Reading a nanobody interface with a BrnT family toxin

The target is a bacterial BrnT family toxin.

Target sequence: MDIVYSLQGVKFEWNFNKAQINLEKHGVTFEEAAEVFFDPFYQIGDATANNEGREFILGYSLSYRLLLVVVLEKSQRNRIISARPATRQEKKLYEQY

Starting nanobody, numbered sequentially rather than by an antibody scheme: QVQLQESGGGSVQAGGSLRLSCVASGSISSLNKMDWYRQAPGKQRELVAGISSRGLTLYGDFVKGRFTISRDNAKNTVYLQMDSLKPEDTAVYYCAAFPRRGDRGNVAYWGHGTQVTVSS

This is the structural model for those sequences.
Amino acid sequence: MDIVYSLQGVKFEWNFNKAQINLEKHGVTFEEAAEVFFDPFYQIGDATANNEGREFILGYSLSYRLLLVVVLEKSQRNRIISARPATRQEKKLYEQY
Amino acid sequence: QVQLQESGGGSVQAGGSLRLSCVASGSISSLNKMDWYRQAPGKQRELVAGISSRGLTLYGDFVKGRFTISRDNAKNTVYLQMDSLKPEDTAVYYCAAFPRRGDRGNVAYWGHGTQVTVSS
């Protein structure tokens, strides 16, 4: 079942079951992951793994966690695939920019 | 400093189309994302669309597939194709650009705005 979530006038989508698995595994809700899109300094890079055009976004949530969020854009919406806290090396990458 | 110049605004009848352009100049090597915002009289400024340096887009919910943001990195230009325009789209449209963290000391750069007027 797909969820549609609105934040700051923007709609995001995700699979309900994947969001539950992600929360259990990483301690990150997809609602918090959506906040990262509004970090004006987020970093973006390639997360393509199986010929799928996925991107990652590395940025701060409103609760001040640096998250890596994997996203797929389709039909003018961003679909959240996974989200986790950033590693120490990823934090250094964010701070370099 | 980064300077942003919007163009392409004007008057059009409902159902019509306009294409806005925003050209960035100056110290632009560190720009991360560029956005379009709009503000109608008596309303708060709202996100219309945004695009990252790698092409990831955001759209305000009111867009509903009518607008398309795109970016030409070689020209340092962001476009907003606006189709199926409605009178409620009447506003001043602003371009905004965001540098990478720690590069500039500024959070965002703003253009002067371009007026879009949609008559019924």

Every structure and effect described here is computed, and none has been confirmed by experiment.

What does S53R do to the starting design? The binder's S53, in CDR2, only grazes target I44.

Prediction: The swap is tolerated, scoring about level with the start, which remains the incumbent. R53 finds no lasting contact, so its extra length and charge apparently go unused in this setting.

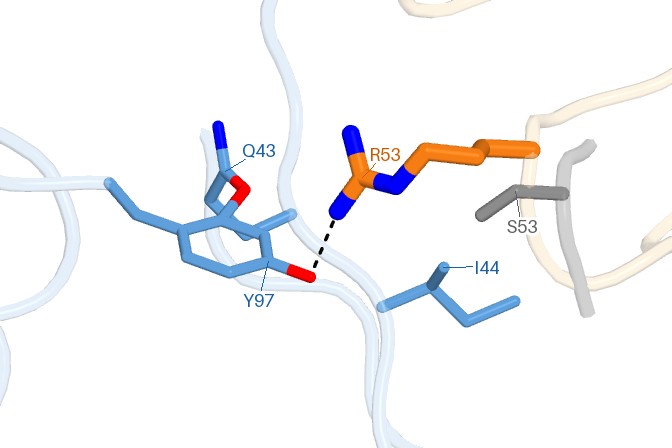
S53R beside target Q43, I44 and Y97, with the old side chain gray, the new one orange and target residues blue. In every panel, a dashed line is a polar contact in that particular model; the text counts only contacts that most of the models share.

How does G55L+Y59F fare? In CDR2, G55 brushes target E73 and Y59 rests against target Q76.

Prediction: The pair is computed to be highly unfavorable and is dropped. The mutant cannot be placed reliably on the target. Leucine may strain a turn that needs glycine's flexibility, or the tyrosine hydroxyl may matter, but neither swap is tested alone.

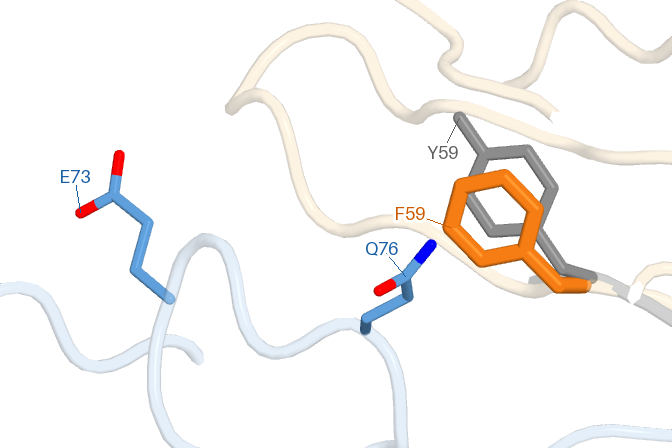
Y59F near target E73 and Q76.

What about M34V+S52M? M34, in CDR1, has no persistent contact with the target, while S52, in CDR2, lies against target Y42 and I44.

Prediction: Predicted affinity rises, and this mutant becomes the incumbent. M52 reaches target F37 and I57 as well as Y42 and I44, and V34 stays out of the interface. Binder N32 and S53 gain backbone hydrogen bonds to target Y42, while binder K33 loses its packing with Y42 and binder T57 its packing with target E73. A flexible, nonpolar methionine plausibly suits this hydrophobic patch, though an indirect contribution from V34 cannot be excluded.

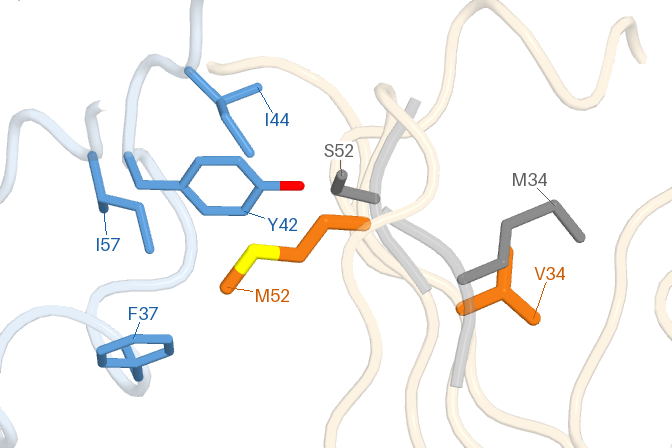
S52M and M34V, with target F37, Y42, I44 and I57.

What happens with G102K? G102, in CDR3, makes only glancing contact with target Y97.

Prediction: The swap is predicted to be advantageous and is carried forward. K102 lies against target F41, although a salt bridge between binder R54 and target D46 is lost. Lysine's long hydrocarbon stem can cover an aromatic ring as glycine cannot, which may explain the gain.

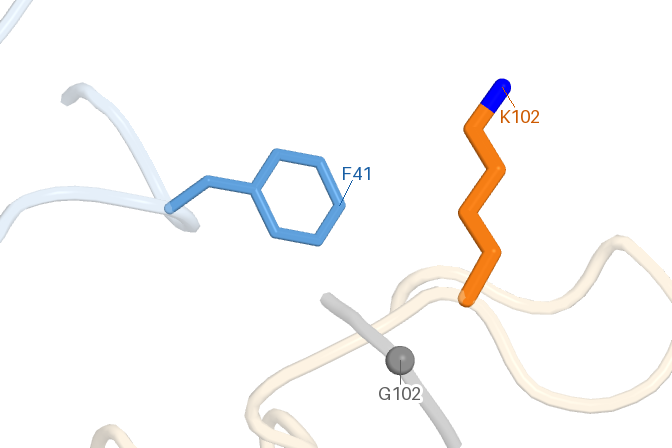
G102K beside target F41, with the old binder superimposed on the new pose.

How does the incumbent respond to R54S? R54, in CDR2, runs along target I44, G45 and D46 and forms a salt bridge with target E55.

Prediction: The mutant scores below the incumbent, so R54 stays. S54 still touches target I44 and hydrogen-bonds to E55, but no longer reaches G45 or D46. Binder L56 shifts from target I57 toward F37 and E55, and binder V107 loses target F41. A short, neutral side chain seems a poor substitute for a long, positive one beside these acidic residues.

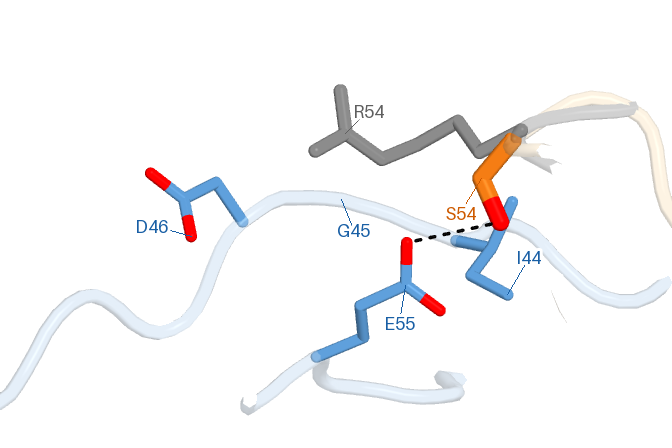
R54S among target I44, G45, D46 and E55.

What does S53R do now, alongside V34, M52 and K102? Here the backbone of S53 hydrogen-bonds to target Y42.

Prediction: The swap is predicted to boost binding, giving a new incumbent. R53 keeps the backbone bond, adds a hydrogen bond to target Q43 and leans on target I44. Binder R54 regains its salt bridge with target D46, and binder R101 bonds to the backbone of target Y97, while M52 lets go of target F37 and I44. The intervening swaps have probably positioned the loop so that arginine can reach partners it missed before. A swap that is neutral in one background can help in another.

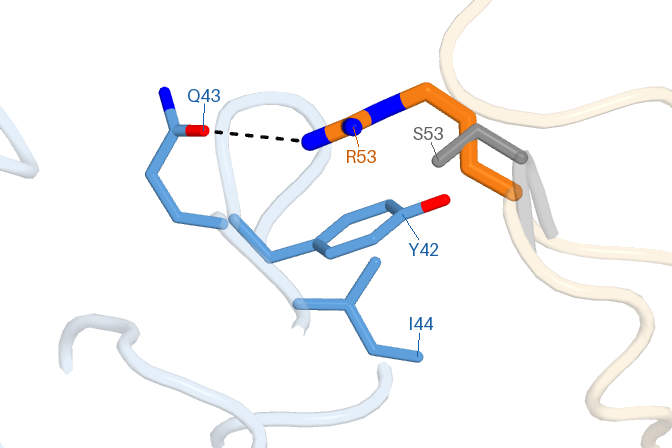
S53R with target Y42, Q43 and I44.

What follows from L56F? L56, in CDR2, nestles among target F37, I44, I57, V71 and E73.

Prediction: Predicted affinity falls steeply, no dependable binding arrangement emerges, and leucine is kept. Phenylalanine is also hydrophobic, but its larger, rigid ring probably does not fit the space that leucine fills.

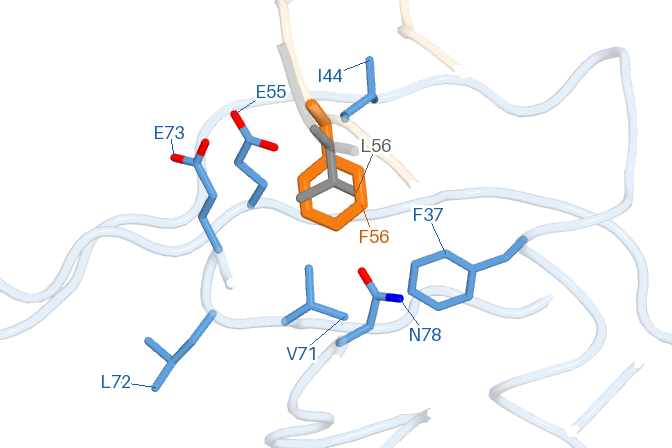
L56F amid target F37, I44, E55, V71 and E73.

And R54S in the present background? R54 still lies along target I44, G45 and D46, and now forms salt bridges with both D46 and E55.

Prediction: The swap is computed to be severely damaging and is discarded. This time the complex has no trustworthy geometry. Both tests of serine point the same way, and the larger loss may reflect a greater reliance on arginine's charge pairing in this incumbent.

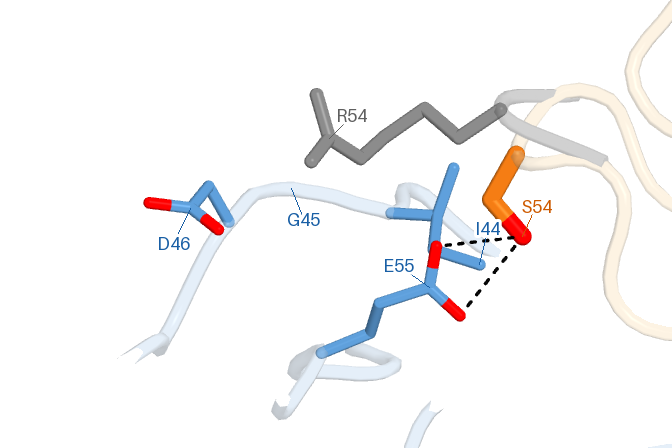
R54S shown against target I44, G45, D46 and E55.

Where does R53Y lead? R53 hydrogen-bonds to target Q43, contacts target I44 and bonds through its backbone to target Y42.

Prediction: The mutant scores far below the incumbent, and R53 is retained. Y53 sits against target Y42 and I44 and bonds to the I44 backbone, but the hydrogen bonds to Y42 and Q43 are gone. Binder M52 regains target I44, and binder R100 bonds to target Y97, while binder L58 loses target F12 and R101 loses its bond to the Y97 backbone. The stiff ring may shift the whole binder, so that its new contacts do not repay those lost.

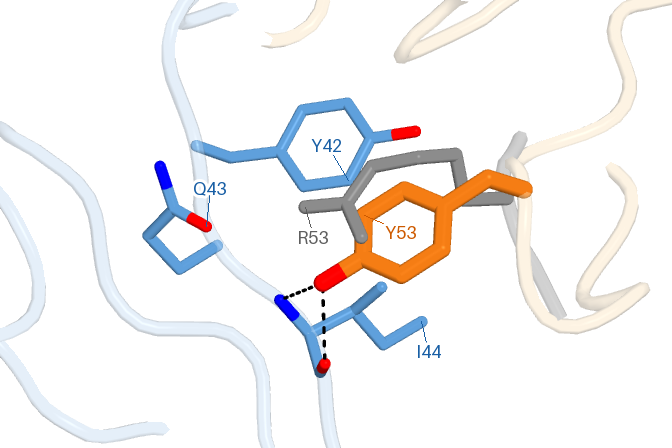
R53Y next to target Y42, Q43 and I44.

What of M52S+R53Y? M52 now rests only on target Y42, and R53 engages target Y42, Q43 and I44.

Prediction: The combination is predicted to diminish binding greatly and is not kept. S52 still touches target Y42, but Y53 merely skims Q43. Binder N32 loses its packing and a backbone bond with Y42, and R54 its packing with target D46, although binder F98 gains target P40. Restoring serine does not rescue the tyrosine, and because R53Y is very costly alone, the share due to M52S is unclear.

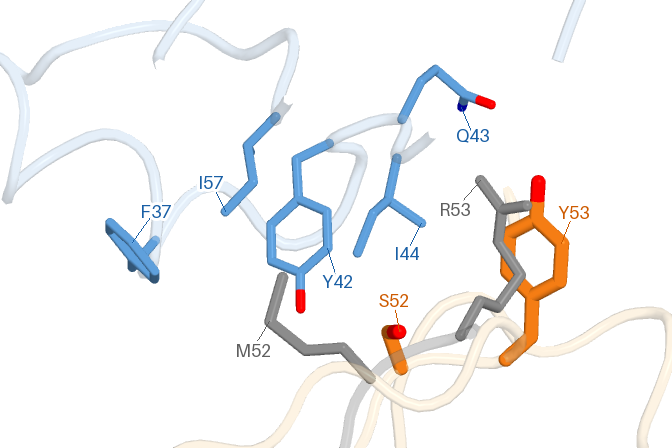
R53Y and M52S, with target F37, Y42, Q43, I44 and I57.

How does CDR3 take R100Y+R101H? R100 lightly touches target F41 and Y97, while R101 lies against Y97 and hydrogen-bonds to its backbone.

Prediction: The pair is predicted to be very damaging, and both arginines stay. The binder's position becomes uncertain. Histidine may be too short to keep the hold on the target's C-terminal Y97, but this mutant cannot separate the two swaps.

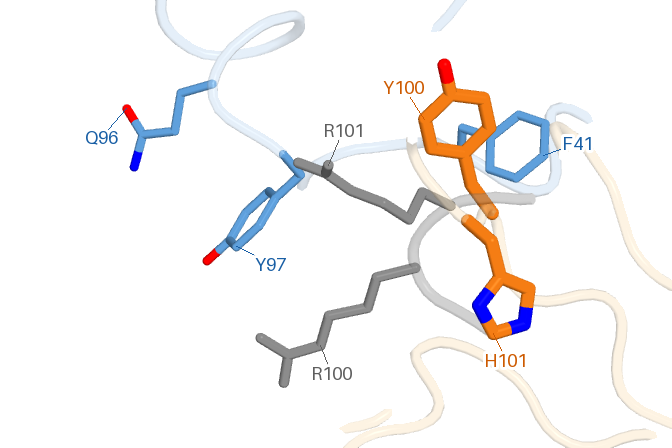
R100Y and R101H near target F41, Q96 and Y97, with the mutant overlaid on the earlier design's pose.

What comes of R53L+L56N? R53 bonds to target Y42 and Q43 and touches I44, and L56 occupies the patch formed by target F37, I44, I57, V71 and E73.

Prediction: Predicted affinity drops sharply, with no credible docking, and the incumbent stands. Leucine at 53 has no side-chain hydrogen bond to offer, and asparagine at 56 brings a polar amide into mostly nonpolar surroundings. Either could be responsible.

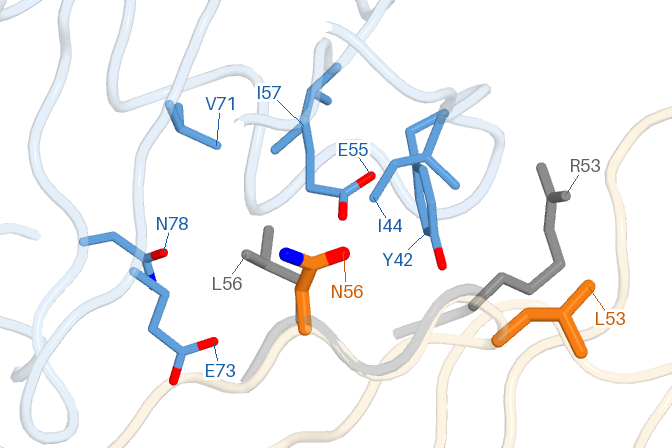
L56N and R53L with target Y42, I44, I57 and V71, the mutant overlaid on the earlier design's pose.

What is the effect of L58F? L58, in CDR2, sits against the rings of target F12 and F37.

Prediction: The swap is computed to be strongly unfavorable, so L58 remains. No well-defined complex is found. Aromatic neighbors do not guarantee room for another ring, and the likely problem, as at 56, is bulk and shape.

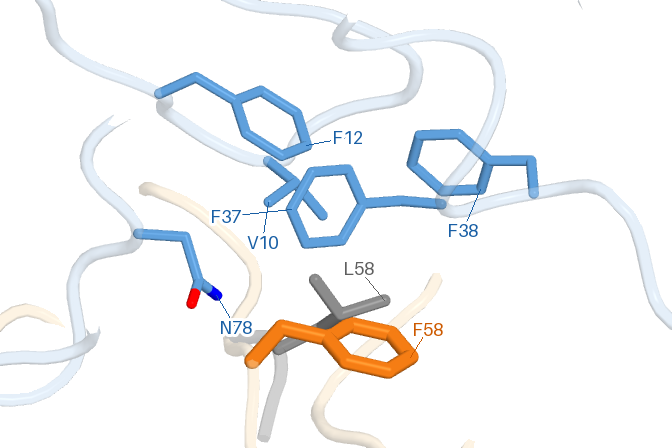
L58F near target V10, F12, F37 and F38, with the mutant overlaid on the earlier design's pose.

What does M52T bring? The only steady partner of M52 is target Y42.

Prediction: This mutant scores far below the incumbent and is set aside, its placement on the target unresolved. The Y42 contact alone hardly explains so large a loss. Nor is small size enough, since the start is modelled in a complex with serine here. Threonine's branching near the backbone may disturb the loop.

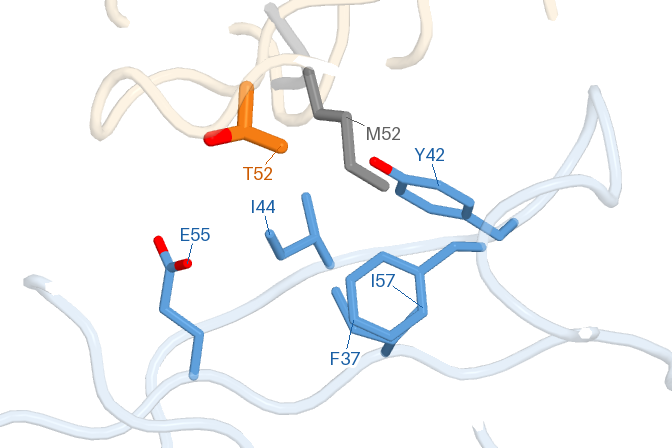
M52T among target F37, Y42, I44, E55 and I57.

How does M52K+Y59N turn out? M52 contacts target Y42, and Y59 contacts target Q76.

Prediction: Together they are predicted to diminish binding heavily, leaving no convincing complex and the incumbent unchanged. Lysine would put a charge beside a hydrophobic patch, and asparagine removes the ring that meets Q76, but their separate costs are unknown.

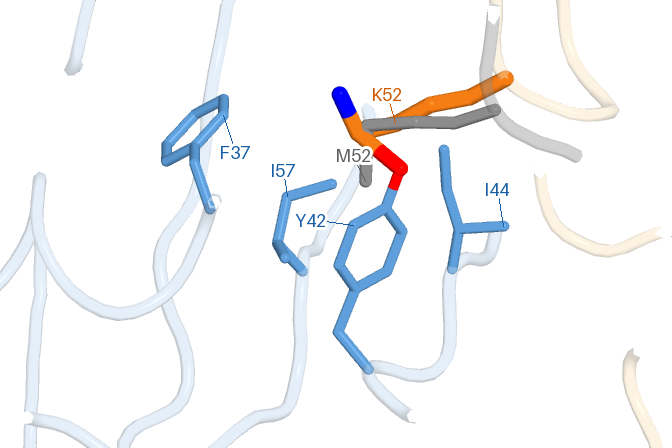
M52K with target F37, Y42, I44 and I57.

What does R100Y do on its own? R100 has only slight contact with target F41 and Y97.

Prediction: Predicted affinity falls, and arginine is kept. Y100 only brushes target F41, while binder R101 gains a hydrogen bond to the backbone of target Y94. These contacts do not explain the decline. It is milder than with R100Y+R101H, which suggests that R101H adds harm, at least alongside Y100.

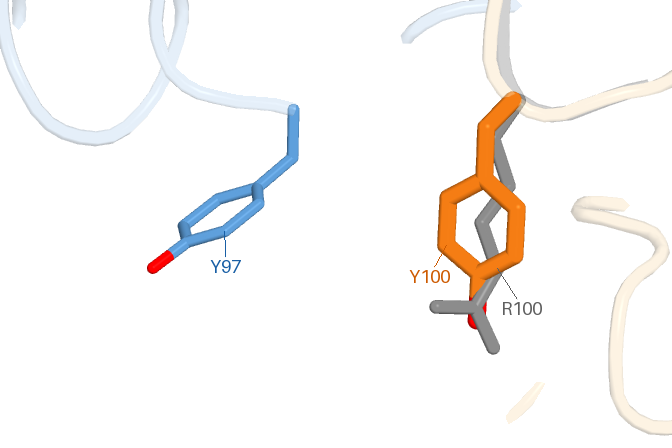
R100Y near target Y97.

The best design overall is M34V+S52M+S53R+G102K. It scores far above the start, and its interface is modelled with confidence.

Final sequence: QVQLQESGGGSVQAGGSLRLSCVASGSISSLNKVDWYRQAPGKQRELVAGIMRRGLTLYGDFVKGRFTISRDNAKNTVYLQMDSLKPEDTAVYYCAAFPRRKDRGNVAYWGHGTQVTVSS

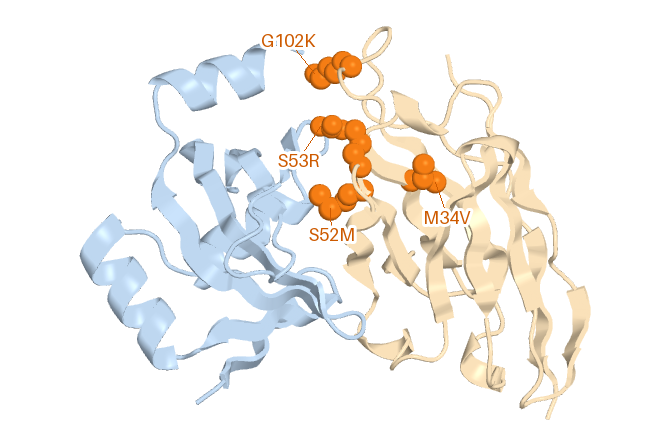
The whole final complex, with the target pale blue, the binder pale orange and side chains that differ from the start as orange spheres.

What, then, does this target want? The predictions favor an interface carried by CDR2. Leucines at binder positions 56 and 58 cover the hydrophobic surface around target F12, F37, I44, I57 and V71. Methionine is preferred at 52, against target Y42, though its gain is only seen together with V34. Arginine at 54 pairs with target D46 and E55, and arginine at 53 reaches target Q43 once the other retained swaps are present. In CDR3, the long, basic R101 and K102 meet target Y97 and F41, and arginine is favored over tyrosine at 100.

Supporting contacts come from binder N32 with target P40 and Y42, T57 with target E73 and N78, D61 with target G9 and K11, Y59 and F67 with target Q76, and V107 with target P40 and F41. None of these binder positions is tested in isolation.

The predictions argue against phenylalanine at 56 or 58, tyrosine at 53, serine at 54 and threonine at 52, and more tentatively against changing G55, Y59 or R101, which are altered only in pairs. They favor snug, nonaromatic side chains on the hydrophobic patch and long, flexible, positive ones around its edge.